Biochemist: Which surface of dTDP-4-dehydrorhamnose 3,5-epimerase does this 68-residue minibinder cover?

The target is: MKFKTTEIKGLILVEPSVFEDERGHFMEFYNSRTFQANGIDVEFVQDNLSHSKKGVIRGLHFQEQPFEQGKLVRVAHGSALDVVLDLRKDSPTFGQTYSLILSAENNFMLWIPAGFAHGFEALSDDVVFIYKVTKYYNQSSEKGIRYNDPELNIKWQTKEPIVSKKDSVLPTLKEYLSRNEIKIK

The starting binder is: MSPIERLLEELERAIASGAPPPYIRAIINQLTIMAIRAGDYDLLLALIVLRNKLRQEEEEEEERRRRQ

This is the structural model for those sequences.
Amino acid sequence: MKFKTTEIKGLILVEPSVFEDERGHFMEFYNSRTFQANGIDVEFVQDNLSHSKKGVIRGLHFQEQPFEQGKLVRVAHGSALDVVLDLRKDSPTFGQTYSLILSAENNFMLWIPAGFAHGFEALSDDVVFIYKVTKYYNQSSEKGIRYNDPELNIKWQTKEPIVSKKDSVLPTLKEYLSRNEIKIK
Amino acid sequence: MSPIERLLEELERAIASGAPPPYIRAIINQLTIMAIRAGDYDLLLALIVLRNKLRQEEEEEEERRRRQ
């Protein structure tokens, strides 16, 4: 299992070792000892699965303090464009995005530290997306940034995105950053 | 002149002189932290847009070099 740094500090590409034979394949996609030895020393408390049809975009989602989530994400079937946005306070790469293709063919995983917003686009007819999180779901802390924020300029592949009503009305990053100033006044 | 204003002038000079991308990114990184701490979200958003523009220009130049 290989752990590769990205241009964003703490965001780690994880490549499992895959063992194939005539019946199929086997891989460990999480092992707490291996992850700890590579600087990912966390406790995962909840695992989630979603199924999405081609052209579905989910995100960009995160939970605010004290319920910020680290995430280990992968695609078990199909292919997805995975996208993260750095929202960590005091990050020199605040507002920077990172994207990669996660698929059942490449078996890539992404370790996403707390403080990122996360989303994906389903690139194949069916996508099974699986992820582990370090904090339980908390509805009141759940927030997001609009997938089509013009200043982020995320290069989604579909020209006809299928997006939930909730995700379609998420704030832009600009709107999100200005909310506390408006509420304080 | 404030520390942010001095660093913005250095950024402008570095871009105009064609300084190496890692040098320009280091200035943008420092300005990003300063903007967050100052609560200057207009500057923060401008830096985000600039970083994305420079990344796209680097990718386009690398693509052209690969095709030569």

Structural biologist: The binder's second and third helices cover the target's loop from K89 to F94, the strand from G95 to T97, a loop around E151, and the helical residues K174 and L177. All structures and outcomes here are computed, not measured.

Biochemist: How does the mutant with I36N in helix 2 and L45I in helix 3 fare?

Structural biologist: It comes out ahead in the prediction and becomes the running best. Binder position 36 trades contact with target F94 for a hydrogen bond to the K89 backbone. I45 keeps leucine's contact with target K174 and also reaches E151 and L173. Binder D42 gains a salt bridge to K174, and binder N52 a hydrogen bond to the L152 backbone. An amide may suit the loop's exposed backbone, but either change could be responsible.

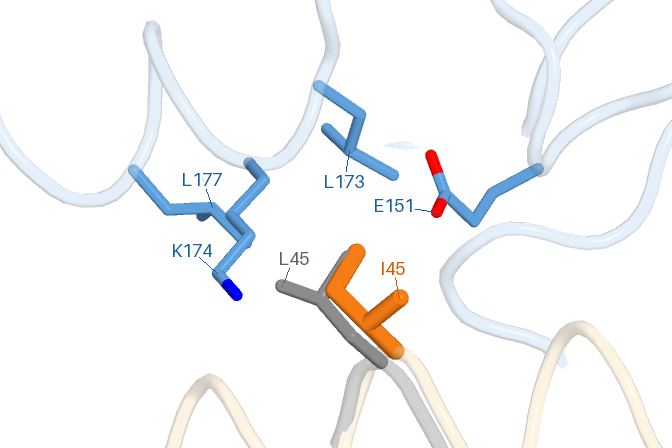
L45I beside target E151, L173, K174 and L177, with the old side chain gray, the new one orange and target residues blue. Throughout, dashed lines are the polar contacts of just the one model drawn; a bond that most other predictions lack is treated as absent in the text.

Biochemist: What about adding N36L and, in helix 3, L44Q?

Structural biologist: Predicted affinity decreases sharply. L36 loses the hydrogen bond to target K89 and rests against F94. Q44 still touches that ring, as leucine does, but a polar amide is probably a poorer partner for it.

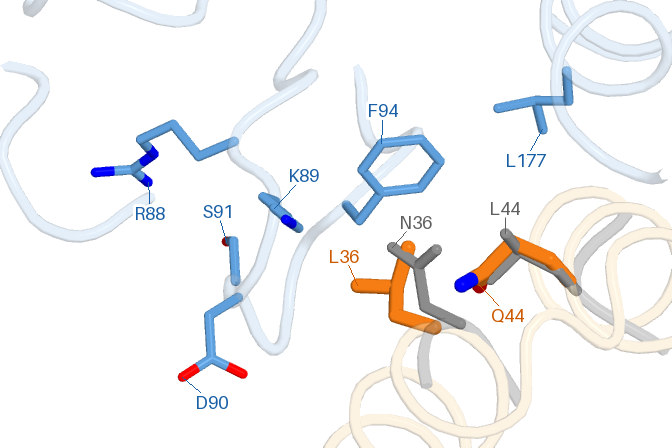
N36L and L44Q near target K89, D90, F94 and L177.

Biochemist: And L7K in helix 1 with Y23E in helix 2?

Structural biologist: The pair is predicted to be harmless, with no real gain, so it isn't kept. Neither position has a lasting contact with the target before or after, which may be why new charges are tolerated.

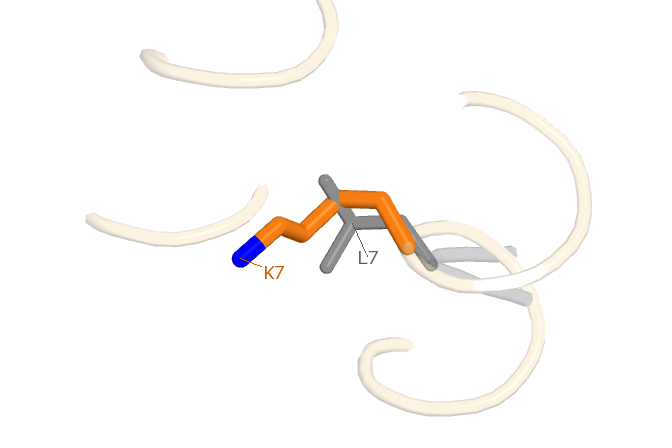
L7K, with no target residue close enough to draw.

Biochemist: What do N29L in helix 2 and I48M in helix 3 do?

Structural biologist: They are computed to be strongly unfavorable. In the running best, N29 lies against target P92 and I48 against target G95. The mutant can't be placed reliably, so there are no new contacts to explain the drop.

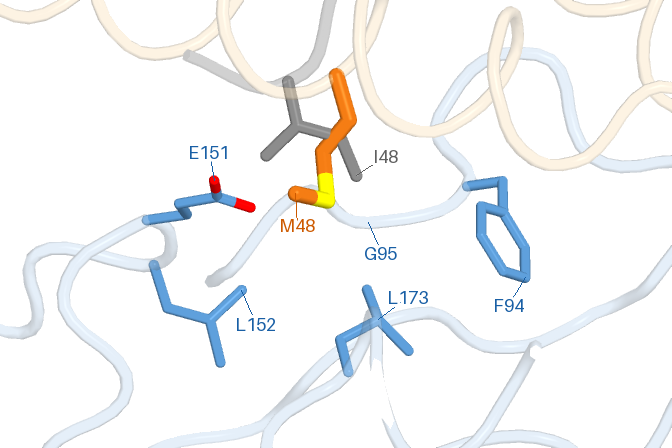
I48M near target F94, G95, E151 and L152.

Biochemist: How about D42E and R51A, both in helix 3?

Structural biologist: That mutant comes out behind in the prediction. E42 keeps the negative charge but loses the salt bridge to target K174, so length may matter. A51 still touches target Q96 but lacks arginine's hydrogen bond to the P92 backbone. New contacts elsewhere, including hydrogen bonds to target Q96 and G95, apparently don't compensate.

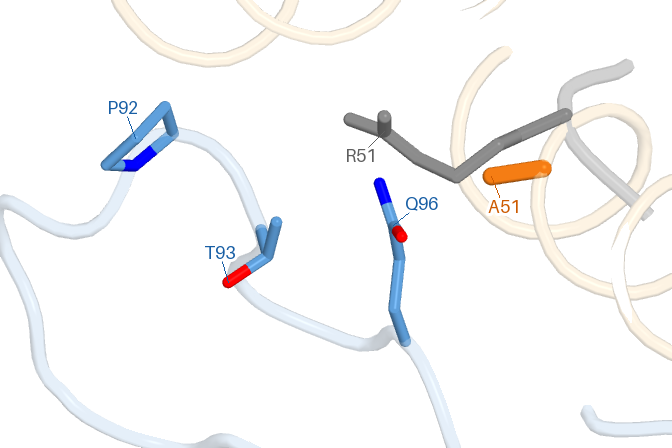
R51A beside target P92, T93 and Q96.

Biochemist: What happens with L44K and R51E?

Structural biologist: Predicted affinity decreases greatly, and no trustworthy binding arrangement emerges. Judging from the old contacts, lysine would put a charge against target F94, while glutamate couldn't donate arginine's hydrogen bond to the backbone of target P92.

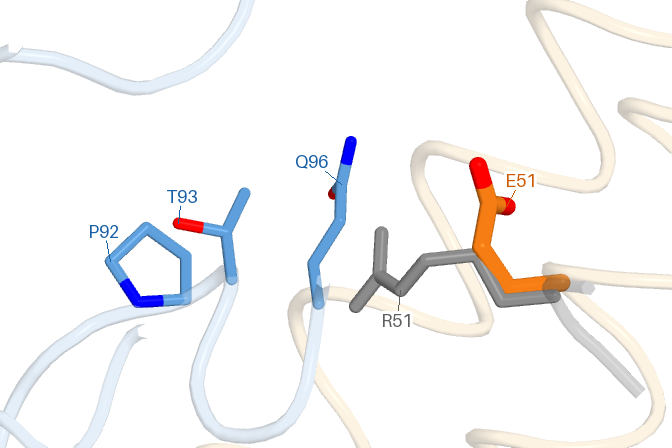
R51E laid onto the earlier design's pose, beside target P92, T93 and Q96.

Biochemist: And N29Y with L44W?

Structural biologist: Together they are predicted to be very harmful. Large aromatic rings may not fit where the binder's N29 and L44 meet target P92 and F94, though the mutant's placement is too uncertain to tell.

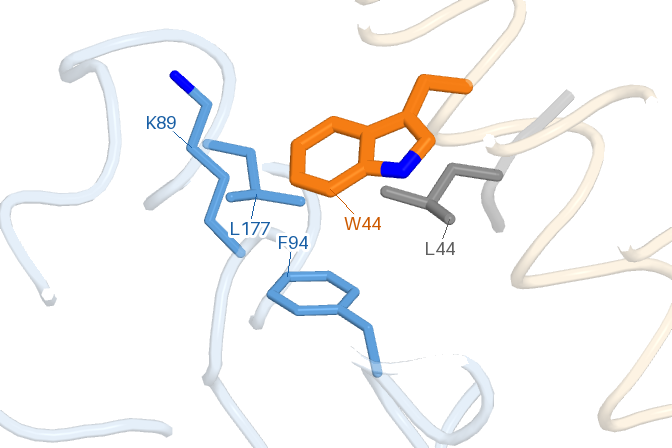
L44W near target K89, F94 and L177.

Biochemist: What about T32V and I33V in helix 2?

Structural biologist: Predicted affinity increases, and both join the running best. Binder position 32 goes from touching target P92 and F94 to F94 alone, while the smaller V33 stays against P92. Binder R51 gains contact with target T93 and a hydrogen bond to the F94 backbone. Swapping threonine's hydroxyl for a methyl plausibly suits the ring, and trimming isoleucine may let the helices settle, but the effects aren't separated.

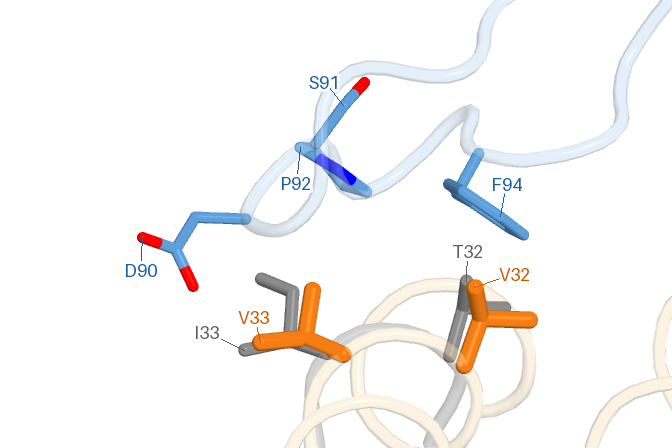
T32V and I33V beside target D90, S91, P92 and F94.

Biochemist: On that background, how do N29I and L44V compare?

Structural biologist: They come out far behind in the prediction. I29 and V44 retain their contacts with target P92 and F94, yet binder R51 loses its hydrogen bond to P92 and its contact with T93. The new shapes may shift how the binder sits, suggesting that hydrophobicity alone isn't enough.

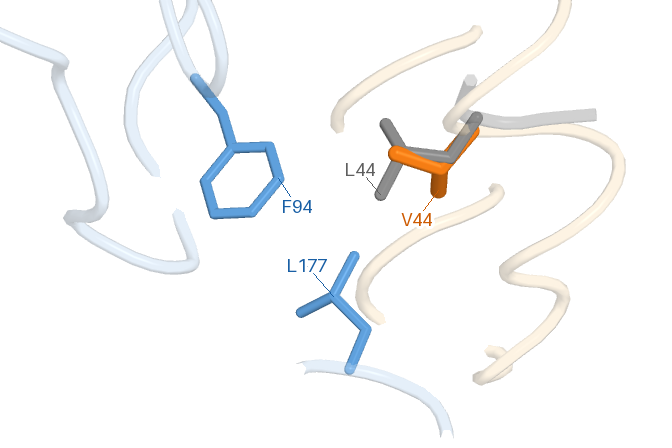
L44V beside target F94 and L177.

Biochemist: What of I48H with Q56W, farther along helix 3?

Structural biologist: That combination is computed to be highly unfavorable. Beforehand, I48 lies over target G95, and Q56 only grazes target N153 and K155. Polar histidine may fit poorly against the glycine, but without a dependable model of this complex the cause stays open.

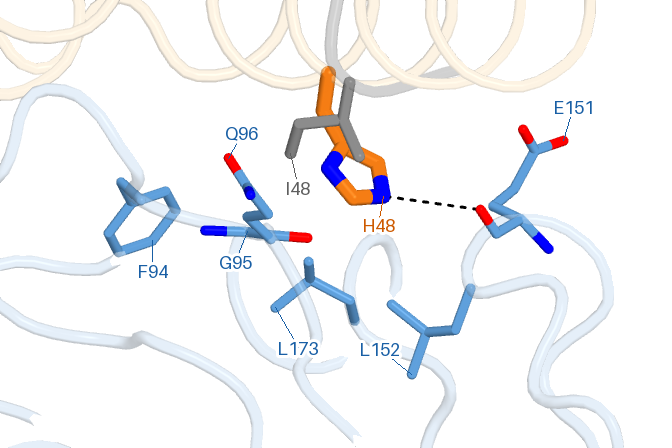
I48H near target F94, G95, Q96 and E151.

Biochemist: And R55K with Q56K in the same helix?

Structural biologist: Predicted affinity decreases. Binder position 55 exchanges contact with target Q96 for a salt bridge to E7. K56 puts a positive charge near target K155, where glutamine is neutral. Repulsion or the lost contact could outweigh the new bridge.

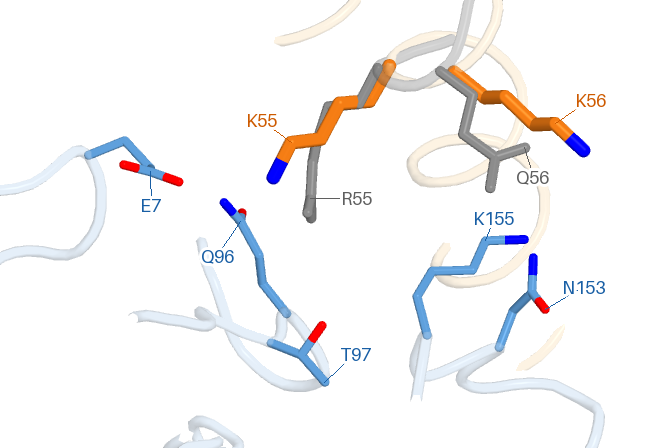
R55K and Q56K near target E7, Q96, N153 and K155.

Biochemist: How does the mutant with D42P and R51S do?

Structural biologist: It comes out far behind in the prediction. P42 loses the salt bridge to target K174, and proline may also disturb the helix. Short S51 merely brushes target Q96, giving up the T93 contact and the hydrogen bonds to the P92 and F94 backbone. A new bond from binder Q56 to target N153 doesn't appear to offset this.

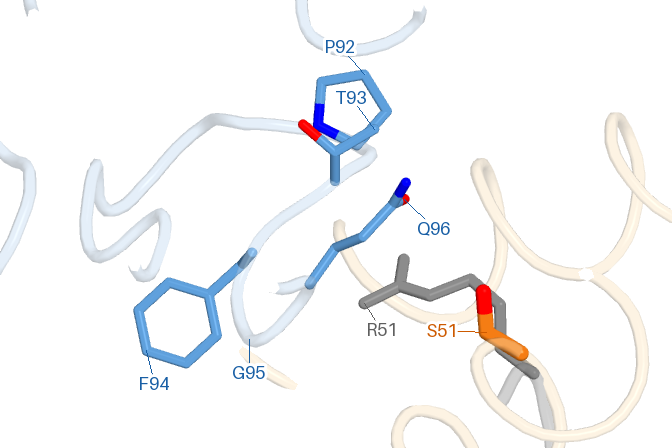
R51S beside the target stretch from P92 to Q96.

Biochemist: What about P21A and N36H in helix 2?

Structural biologist: Predicted affinity is about unchanged, and the running best stays. Binder position 21 has no stable target contact either way. H36 gives up the hydrogen bond to target K89 and leans on F94, which binder V32 no longer touches. That hydrogen bond therefore seems replaceable.

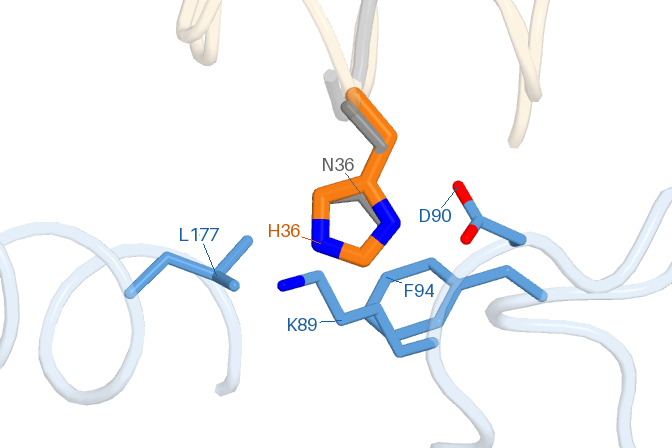
N36H near target K89, D90, F94 and L177.

Biochemist: And N36E with R55S?

Structural biologist: These are predicted to be harmful. E36 touches target F94 and hydrogen bonds to the backbone of D90 instead of K89, but brings its negative charge close to D90's own. S55 loses arginine's contact with target Q96. Repulsion and reduced reach are both plausible causes.

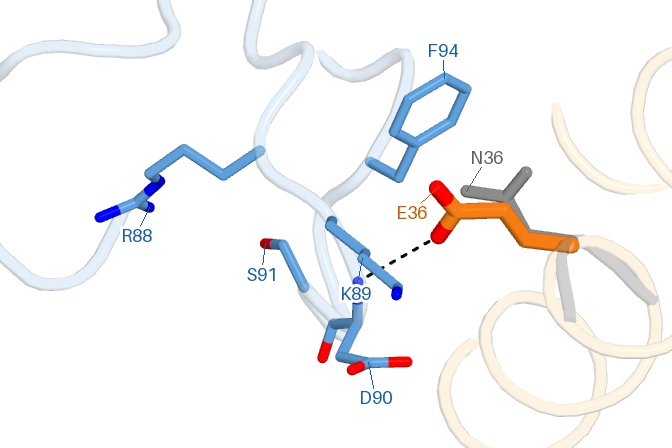
N36E beside target K89, D90, S91 and F94.

Biochemist: What does R37P in helix 2 do alongside Q56K?

Structural biologist: Predicted affinity decreases steeply. P37 removes the salt bridge to target D90 and, lacking a backbone amide hydrogen, may distort the helix. K56 again turns a glancing contact into a meeting of like charges with target K155.

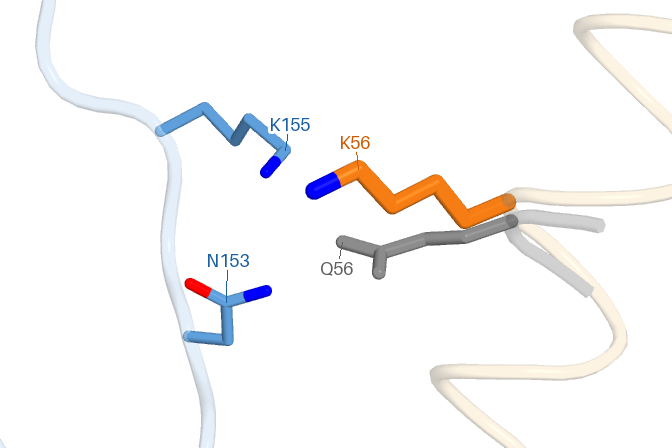
Q56K beside target N153 and K155.

Biochemist: How about D42N with L44R?

Structural biologist: The pair is computed to be very unfavorable. Neutral N42 loses the salt bridge to target K174. R44 stays against target F94 and forms a bridge to E181, but binder V32, Y41 and I45 lose contact with target F94, L177 and E151, respectively. Accommodating a long, charged side chain may disrupt the surrounding fit.

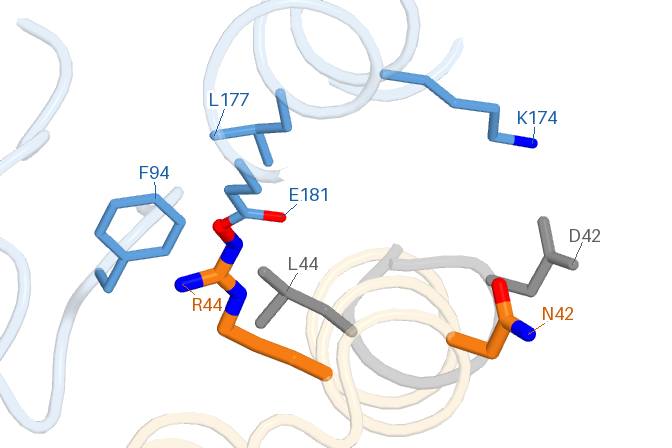
L44R and D42N near target F94, K174, L177 and E181.

Biochemist: Which design is best overall?

Structural biologist: The one carrying T32V, I33V, N36 from I36N, and L45I. It comes out far ahead of the start in the prediction, with a confidently modelled interface.

Its sequence is: MSPIERLLEELERAIASGAPPPYIRAIINQLVVMANRAGDYDLLIALIVLRNKLRQEEEEEEERRRRQ

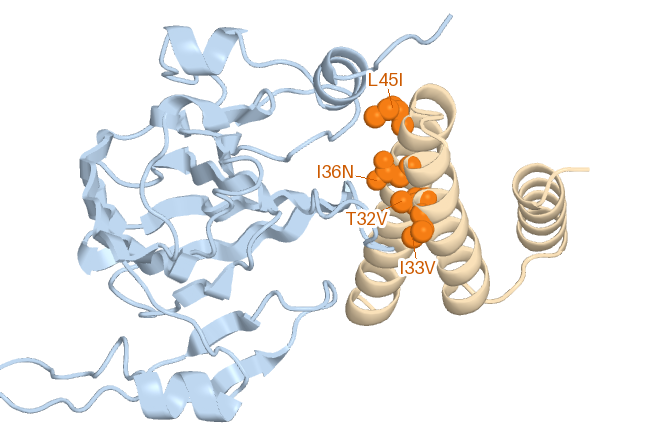
The whole final complex, with the target pale blue, the binder pale orange and side chains that differ from the start as orange spheres.

Biochemist: So what does this target want from a binder?

Structural biologist: The predictions favor a close, largely nonpolar fit over target P92, F94 and G95, supplied by binder V32, V33, L44 and I48, with N29 alongside. Binder I45 and V49 extend that surface toward target E151, and binder Y41 covers target L177 and S178.

Around it, they favor well-placed charged groups: binder R37 opposite target D90, binder D42 opposite target K174, and long arginines at 51 and 55 to reach the loop backbone and target Q96. Binder position 36 accepts asparagine or histidine.

They argue against like charges near target D90 or K155, proline in place of salt-bridging residues, and shortening the interface arginines. Every mutant replacing binder N29, L44 or I48 falls far behind in the prediction, so those look best retained, although the changes come in pairs and no single residue's share is established.